# Mutations in a minibinder against a bacterial HEPN domain-containing protein

A phenylalanine marked one end of the site on the target, a bacterial HEPN domain-containing protein. From there, a helix ran past acidic residues to a hydrophobic patch.

Target sequence: MMPVEKRWLSFAEDDILTAKIALENKIYNQVCFHSQQAVEKLLKGFIEGCGQRAPRTHSLRDLMNICTRIDSSFCQFDSHATILDQYYIPTRYPDALPGMLDSGLPGKNDAKEALEMAQEIMDYIKSK

Starting 87-residue minibinder: GEEEEERSEEHRKLEDFIERKLDKLMKEIKKDDDDEEDEELAEYLKELFNRLRNRNDPHSLSLLKFLLKIVARKKAKVKERRMERAQ

The predicted pose of the binder on its target:
């Protein structure tokens, strides 16, 4: 694994552990936000580990499209990217919380799903 | 630079503060060994702290601040539970 990818992975692992702590404390928007953040870093790490410059986007769909062009197996995570994209900071409201949906705060099942998706992508990237 | 060293010093002060608070929390949780959720949380908090300490990036600083909030919240809950049992 390239040094730049290891650094991104380390940051993503911090976000996963933070999401786990948030889940234990029932702070579900933080679980979802840090799950999104972990995947963003994982995908950027993969892109840069392959010798390409990762764009400075927060869009998981954009990052996943790049990853899929490098390795088509990433298409299995298209739905993950779509779901997790909603958990970044919504720009519609000036006082919006990280990991908040347009419909309000995510629930426990939303948070568990987000964390599982992030963990799944991390495990996949580590296996490569 | 001087700005980077000042940020690093504030980071170290925050780390020392969190370590003291976390150590106290770990001791309080051990006194009440029948709470498995407290033990699991304490392990995650310690792991996160160990991963974040001695780093000077804005990402680690943000997560250290989150960690401090959780430690403080849990200390208050443990103290509240102990006061209820003492009644």
């Amino acid at each position: 694994m390239m040094p730049v990818e290891k650094r991104w992975l380390s940051f993503a692992e911090d976000d996963i552990l933070t999401a786990k702590i948030a889940l234990e404390n029932k702070i579900y928007n933080q679980v979802c936000f840090h799950s999104q953040q972990a995947v963003e870093k994982l995908l950027k790490g993969f892109i840069e580990g392959c010798g390409q410059r990762a764009p400075r986007t927060h869009s998981l769909r954009d990052l996943m499209n790049i990853c899929t062009r490098i390795d088509s197996s990433f298409c299995q995570f298209d739905s993950h990217a779509t779901i997790l994209d909603q958990y970044y900071i919504p720009t519609r409201y000036p006082d919006a919380l990280p990991g908040m949906l347009d419909s309000g705060l995510p629930g426990k099942n939303d948070a568990k799903e987000a964390l599982e998706m992030a963990q799944e992508i991390m495990d996949y990237i580590k296996s490569k | 630079g001087e700005e980077e060293e000042e940020r690093s010093e504030e980071h170290r002060k925050l780390e020392d503060f969190i370590e003291r608070k976390l150590d106290k929390l770990m001791k309080e949780i051990k006194k009440d060994d029948d709470d498995e959720e407290d033990e699991e949380l304490a392990e995650y908090l310690k792991e996160l702290f160990n991963r974040l300490r001695n780093r000077n990036d804005p990402h680690s600083l943000s997560l250290l601040k989150f960690l401090l909030k959780i430690v403080a919240r849990k200390k208050a809950k443990v103290k509240e539970r102990r006061m209820e049992r003492a009644q």

Nothing was measured in the laboratory; all structures and effects on binding were computed.

Binder helices 2 and 3 lay against target L17, T18 and I21, and the loop between them met target F11. Each design added mutations to the baseline, the best binder so far, and these were carried forward only where stated.

## E to G at position 37, L to Y at position 63

Binder E37 in helix 2 grazed target E24, and L63 in helix 3 rested against target D14 and T18. Judged against the baseline, the design's predicted hold was far looser. No reliable pose emerged. Tyrosine may have crowded the interface, or glycine weakened the helix.

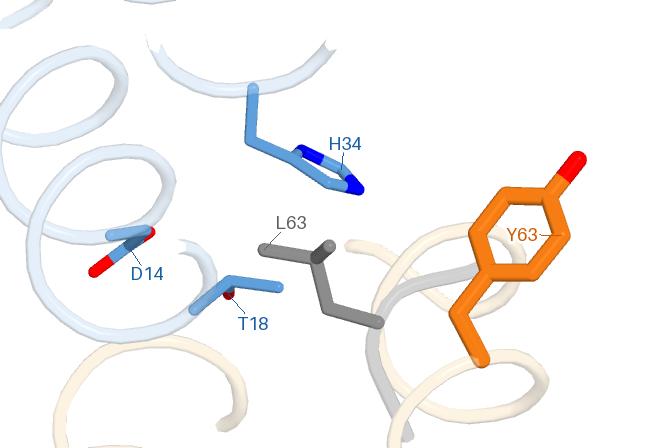
L to Y at position 63, overlaid on the baseline pose, with the old side chain gray, the new orange, and target D14, T18 and H34 blue. Throughout, dashed lines are the polar contacts of just the one model drawn; the description keeps to bonds found in a majority of the models.

## E to L at position 47, L to F at position 48

In helix 2, binder E47 touched target L17, and L48 touched target L17 and I21. The design showed a large loss in computed affinity. It could not be placed with confidence, perhaps because the ring was too bulky for this patch.

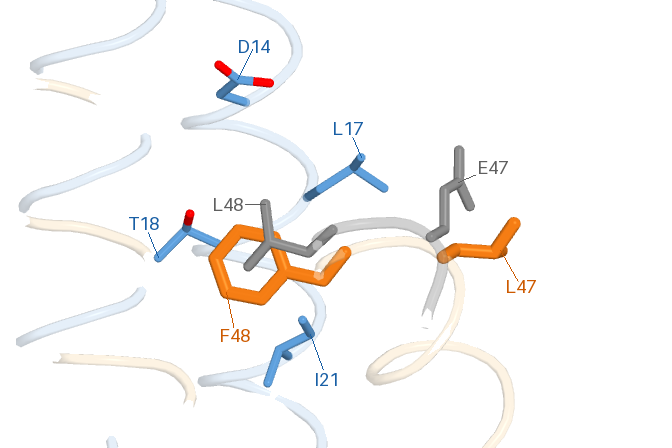
E to L at position 47 and L to F at position 48, with target L17 and I21.

## E to K at position 40, L to N at position 41

In helix 2, binder E40 lay near the like-charged target E24, while L41 brushed target I21, E24 and N25. Versus the baseline, this design was predicted to bind better, and both mutations were kept. N41 leaned on target E24, while K40 had no stable contact. Relief of charge repulsion plausibly helped, although neither mutation was tested alone.

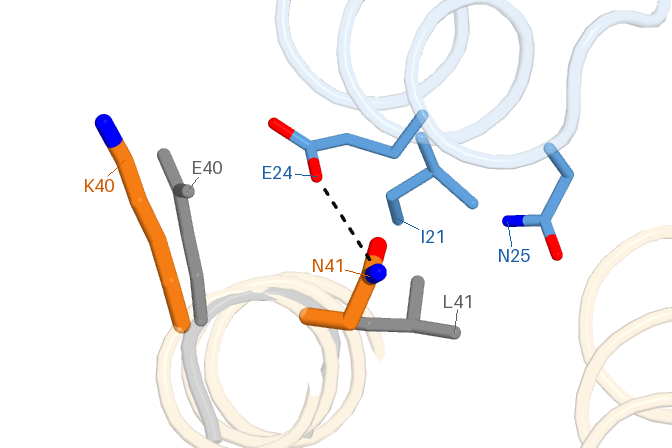
E to K at position 40 and L to N at position 41, with target I21, E24 and N25.

## L to M at position 48, R to L at position 73

In the new baseline, binder L48 covered target L17 and I21, and R73 in helix 3 met target I27. The modelled hold became much looser. M48 kept its partners and added target T18, but L73 made no lasting contact. Binder R55 also left target F11, and F66 left target I21. These losses may have outweighed the gain.

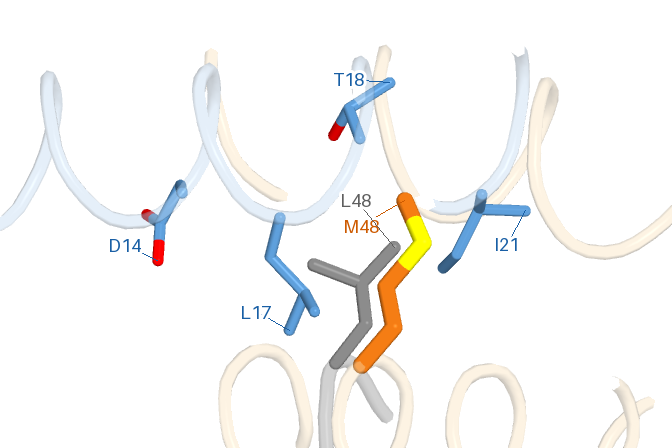
L to M at position 48, with target L17, T18 and I21.

## N to Q at position 41, R to F at position 55

Binder N41 touched target E24, while loop residue R55 lay against target F11 and formed a salt bridge with target D14. Predicted affinity fell sharply. The pose shifted, leaving Q41 grazing target D15 and K41, and F55 without a steady partner. Binder H59 lost its hydrogen bond to the target F11 backbone. Either mutation could have caused the shift.

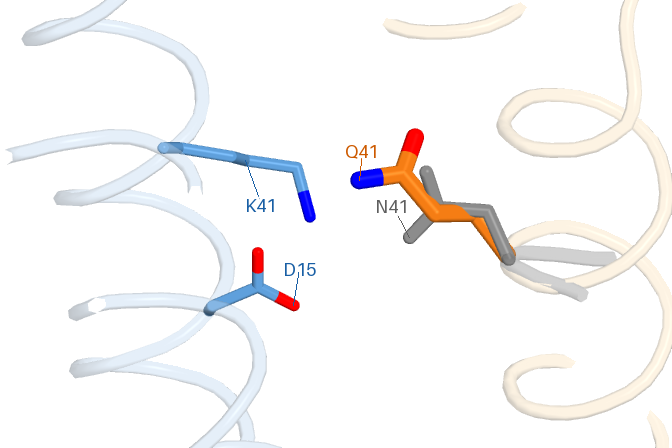
N to Q at position 41, with the old binder overlaid on the new pose beside target D15 and K41.

## N to H at position 41, K to Y at position 74

Binder N41 met target E24, and K74 in helix 3 scarcely reached target N25. This design was expected to bind worse than the baseline. H41 contacted target I21 and E24 and hydrogen-bonded to target N25, while Y74 remained marginal. Binder F66 lost target I21, but the contacts did not clearly explain the decline.

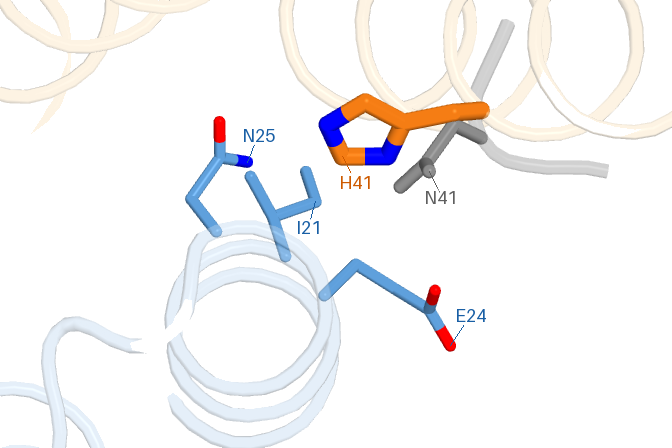
N to H at position 41, with target I21, E24 and N25.

## L to T at position 48, R to M at position 73

Binder L48 sat on target L17 and I21, and R73 on target I27. The computed hold was far looser than the baseline's, with no dependable pose. Threonine's smaller nonpolar surface or the loss of arginine could have been responsible.

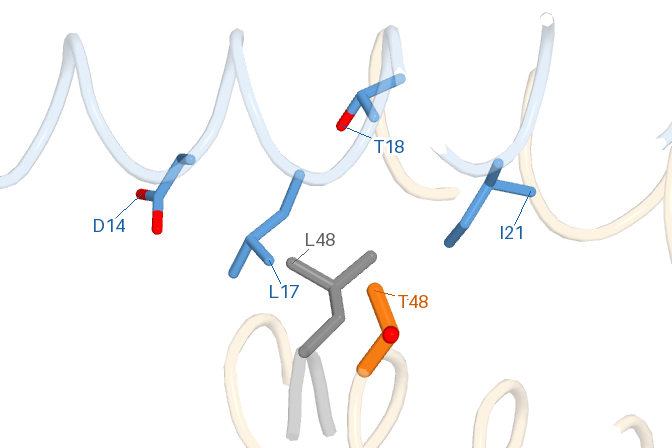
L to T at position 48, with target L17, T18 and I21.

## E to G at position 37, R to Q at position 55

Binder E37 skimmed target E24, and R55 engaged target F11 and D14. Predicted affinity was about unchanged. G37 remained peripheral, Q55 had no steady contact, and binder H59 lost its bond to the target F11 backbone. Binder K40 gained contact with target E24, possibly compensating. Tolerance of G37 here implicated Y63 in the first design's loss.

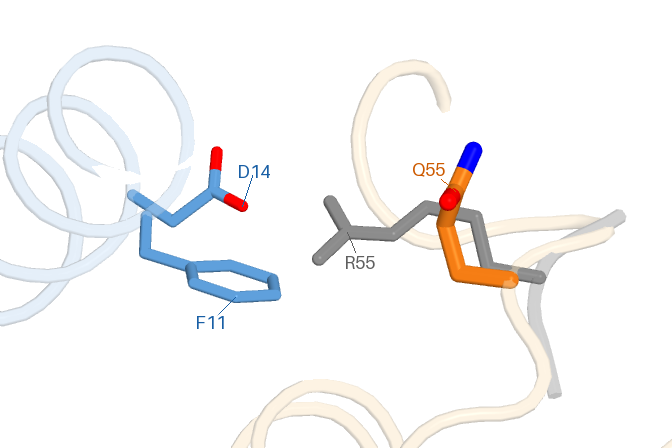
R to Q at position 55, with target F11 and D14.

## E to K at position 37, F to Y at position 66

Binder E37 grazed target E24, while F66 in helix 3 covered target T18, I21 and A22. The design was modelled to bind far worse. K37 found no stable partner, Y66 touched target T18 and Q30, and binder H59 lost its bond to the target F11 backbone. The added hydroxyl may have displaced the ring from the nonpolar surface.

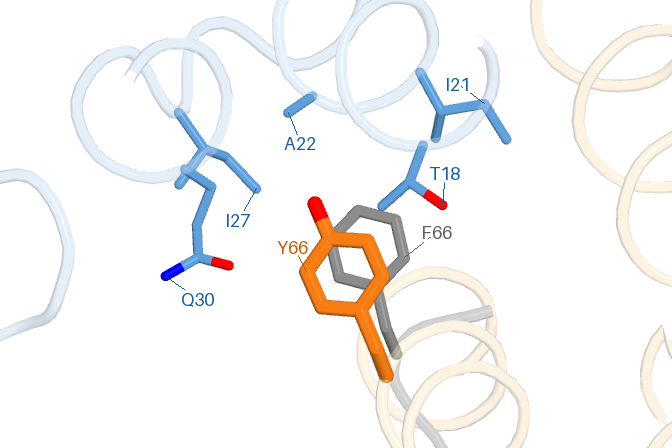
F to Y at position 66, with target T18, I21, A22 and Q30.

## L to F at position 63, K to L at position 74

Binder L63 contacted target D14 and T18, and K74 brushed target N25. The predicted hold loosened greatly, and the pose was uncertain. As with tyrosine, a ring may have fitted poorly at position 63.

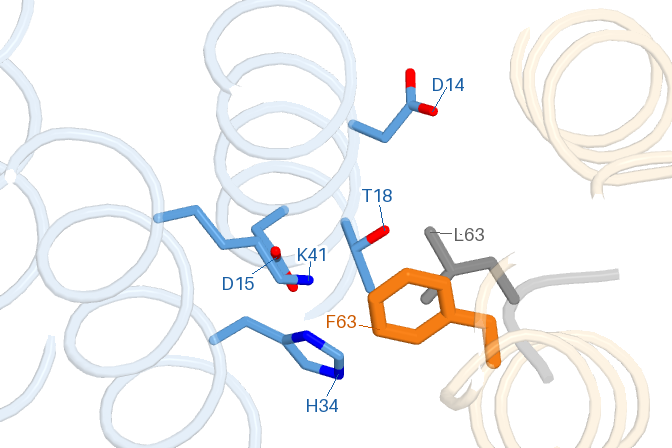
L to F at position 63, with target D14, D15, T18 and H34.

## F to H at position 66, K to R at position 74

Binder F66 lay across target T18, I21 and A22, while K74 just reached target N25. The result was a large loss in modelled affinity, without a trustworthy pose. The more polar histidine probably suited this surface less well, although R74 could have contributed.

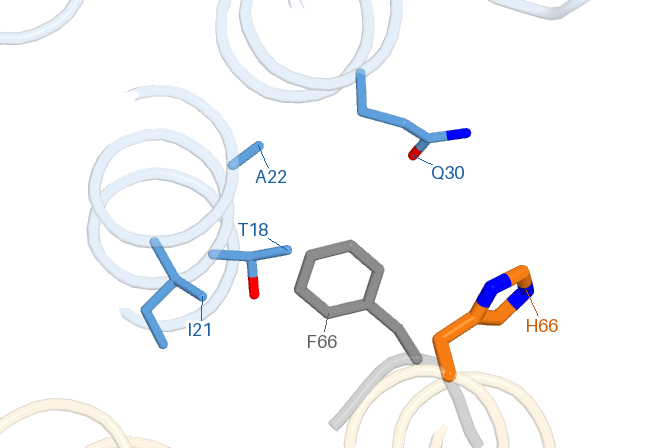
F to H at position 66, overlaid on the baseline pose, with target T18, I21 and A22.

## L to F at position 63, F to L at position 66

Both binder residues touched target T18, with L63 also reaching target D14, and F66 target I21 and A22. Versus the baseline, the swap was predicted to bind far worse. Placement was unreliable. Since composition was unchanged, the location of the bulk apparently mattered.

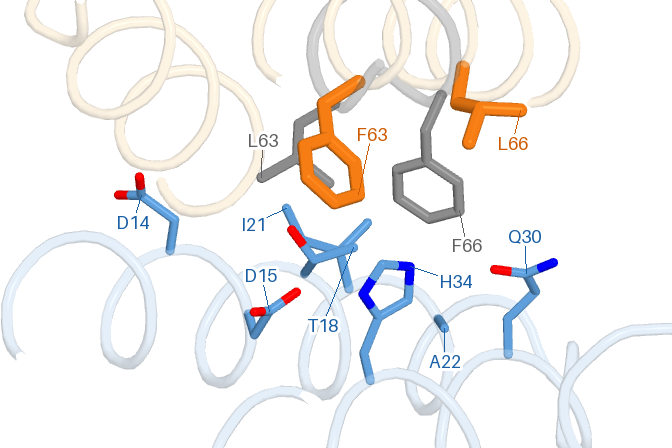
L to F at position 63 and F to L at position 66, overlaid on the baseline pose, with target D14, T18, I21 and A22.

## E to Y at position 47, D to V at position 57

Binder E47 met target L17, and loop residue D57 met target F11. The expected hold was much looser. No credible pose was available to explain the loss, but more hydrophobic side chains evidently did not guarantee a better fit.

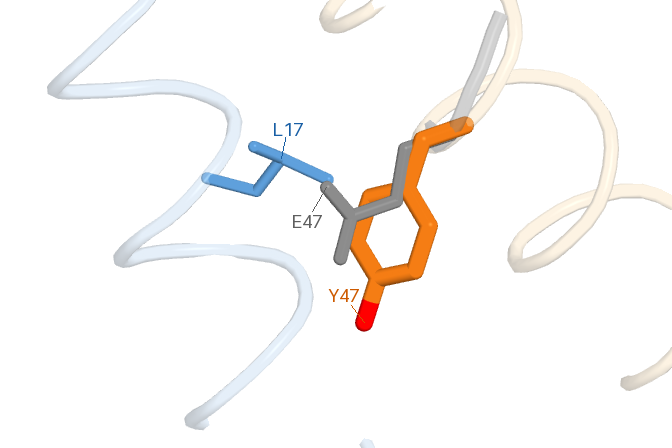
E to Y at position 47, overlaid on the baseline pose, with target L17.

## L to Y at position 52, F to L at position 66

Binder L52 in helix 2 skimmed target D14, and F66 covered target T18, I21 and A22. Computed affinity dropped steeply, and the pose was unresolved. Removing the ring at position 66 was again a possible cause, as was crowding by Y52.

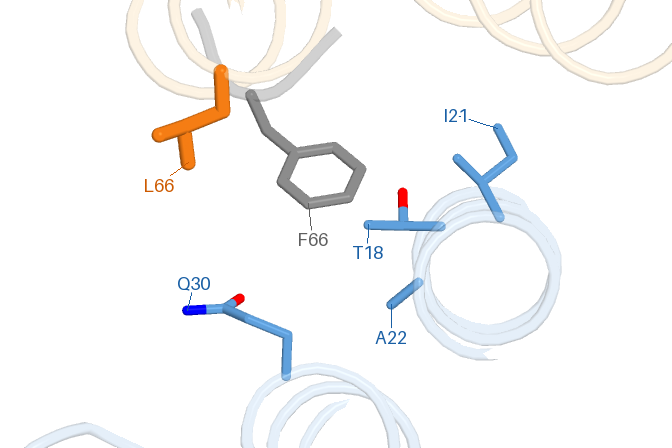
F to L at position 66, overlaid on the baseline pose, with target T18, I21 and A22.

## Y to L at position 44, L to M at position 45

In helix 2, binder Y44 touched target L17, I21 and E24, and L45 touched target I21. This design was predicted to bind better and became the baseline. L44 met target L17, K20 and I21, while M45 retained target I21. Binder L48 gained target T18 and L52 settled against target D14, although F66 and I70 left target I21. Together, the flexible nonpolar side chains may have seated helix 2 more snugly.

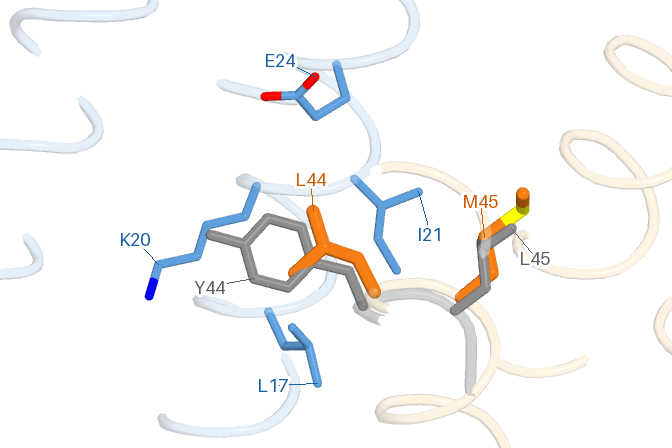
Y to L at position 44 and L to M at position 45, with target L17, K20, I21 and E24.

## D to E at position 57, L to D at position 63

Binder D57 touched target F11, and L63 touched target D14 and T18. Against the new baseline, the modelled hold was far looser. E57 kept its contact and added a salt bridge to target R7, but D63 had no steady partner, and binder L52 lost target D14. Replacing nonpolar packing with a negative charge near target D14 was the likelier cause.

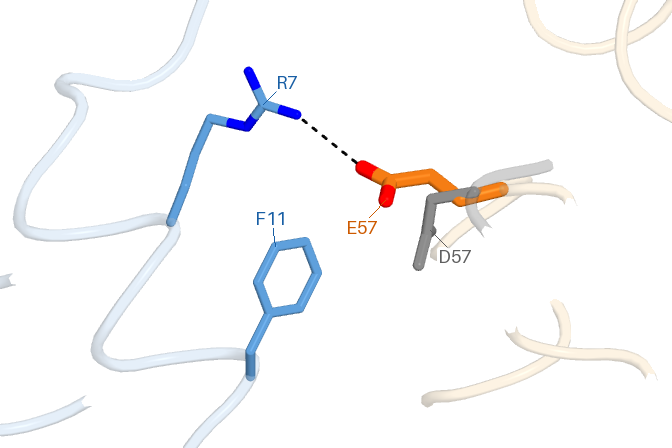
D to E at position 57, with target R7 and F11.

## L to V at position 48, R to K at position 51

Binder L48 covered target L17, T18 and I21. R51, also in helix 2, formed salt bridges with target E13 and D14 and hydrogen-bonded to the target S10 backbone. The design showed a loss in predicted affinity. V48 lost target T18, and K51 touched only target L17, amid other contact gains and losses. Lysine apparently could not reproduce the network made by arginine's branched head, although valine may also have contributed.

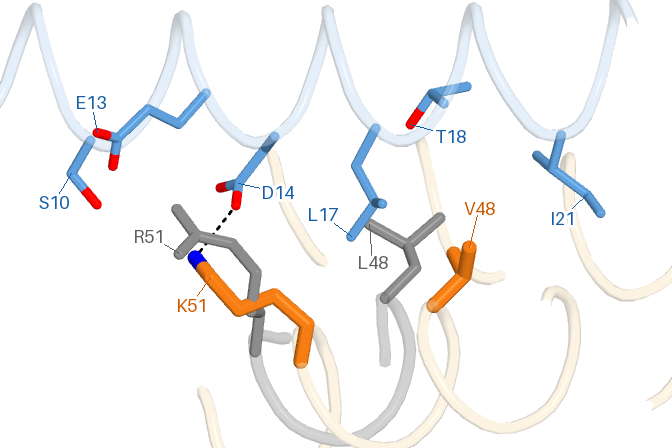
L to V at position 48 and R to K at position 51, with target S10, E13, D14, L17 and T18.

## K to Q at position 40, L to Q at position 48

Binder K40 by now formed a salt bridge with target E24, and L48 lay on target L17, T18 and I21. The design was predicted to bind about equally well, and the baseline stood. Q40 lost steady contact, but Q48 retained target L17 and I21 and hydrogen-bonded to target T18 and the D14 backbone. Binder H59 gained a hydrogen bond to target D15. These bonds may have offset the lost bridge and the cost of burying an amide.

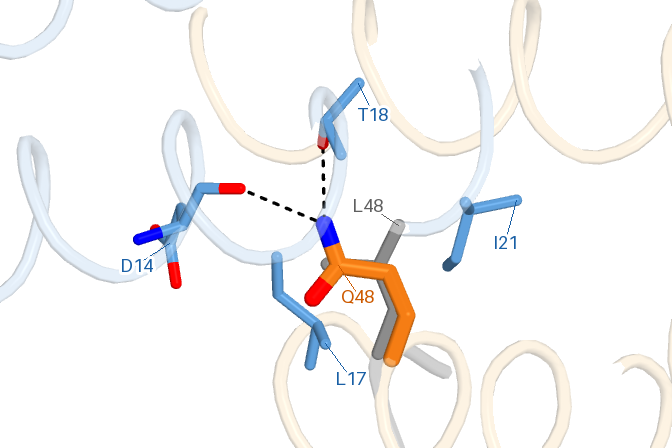
L to Q at position 48, with target D14, L17, T18 and I21.

## F to L at position 66, I to E at position 70

In helix 3, binder F66 contacted target T18, A22 and Q30, and I70 contacted target N25. The computed hold was far looser than the baseline's. L66 touched only target H34, while E70 met target I21 and hydrogen-bonded to target N25. The new contacts probably could not replace the ring's packing.

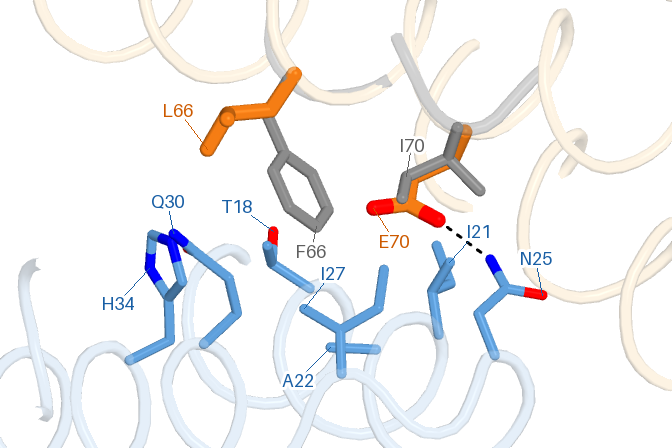
F to L at position 66 and I to E at position 70, with target T18, I21, A22, N25, Q30 and H34.

## The final design

The best design combined E to K at position 40, L to N at position 41, Y to L at position 44 and L to M at position 45. It was predicted to bind far better than the start, with a confidently modelled interface.

Final sequence: GEEEEERSEEHRKLEDFIERKLDKLMKEIKKDDDDEEDEKNAELMKELFNRLRNRNDPHSLSLLKFLLKIVARKKAKVKERRMERAQ

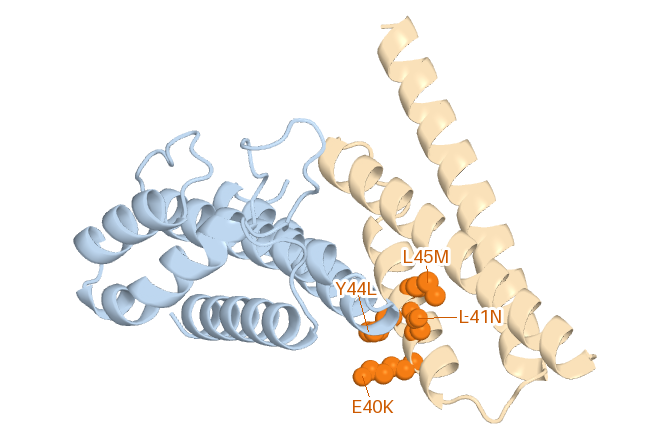
The final complex, with the target pale blue, the binder pale orange and the mutated side chains as orange spheres.

## What the target wanted from a binder

The predictions favored flexible nonpolar side chains at binder positions 44, 45 and 48 over target L17 and I21, although a hydrogen-bonding glutamine was tolerated at 48. At the edge, they favored binder K40 opposite target E24, together with N41, which ultimately hydrogen-bonded to target N25. Binder R51 suited the acidic target E13 and D14. The binder's R55, D57 and H59 surrounded target F11, with glutamine tolerated at 55.

Around target T18, the predictions favored leucine at binder position 63 and phenylalanine at 66. Every design altering either fared far worse, as did those replacing binder E47, D57 or R73, although paired mutations left individual blame uncertain. The clearest things to avoid were a ring or an acid at 63, a smaller or more polar side chain at 66, and probably an acid at 40, facing target E24.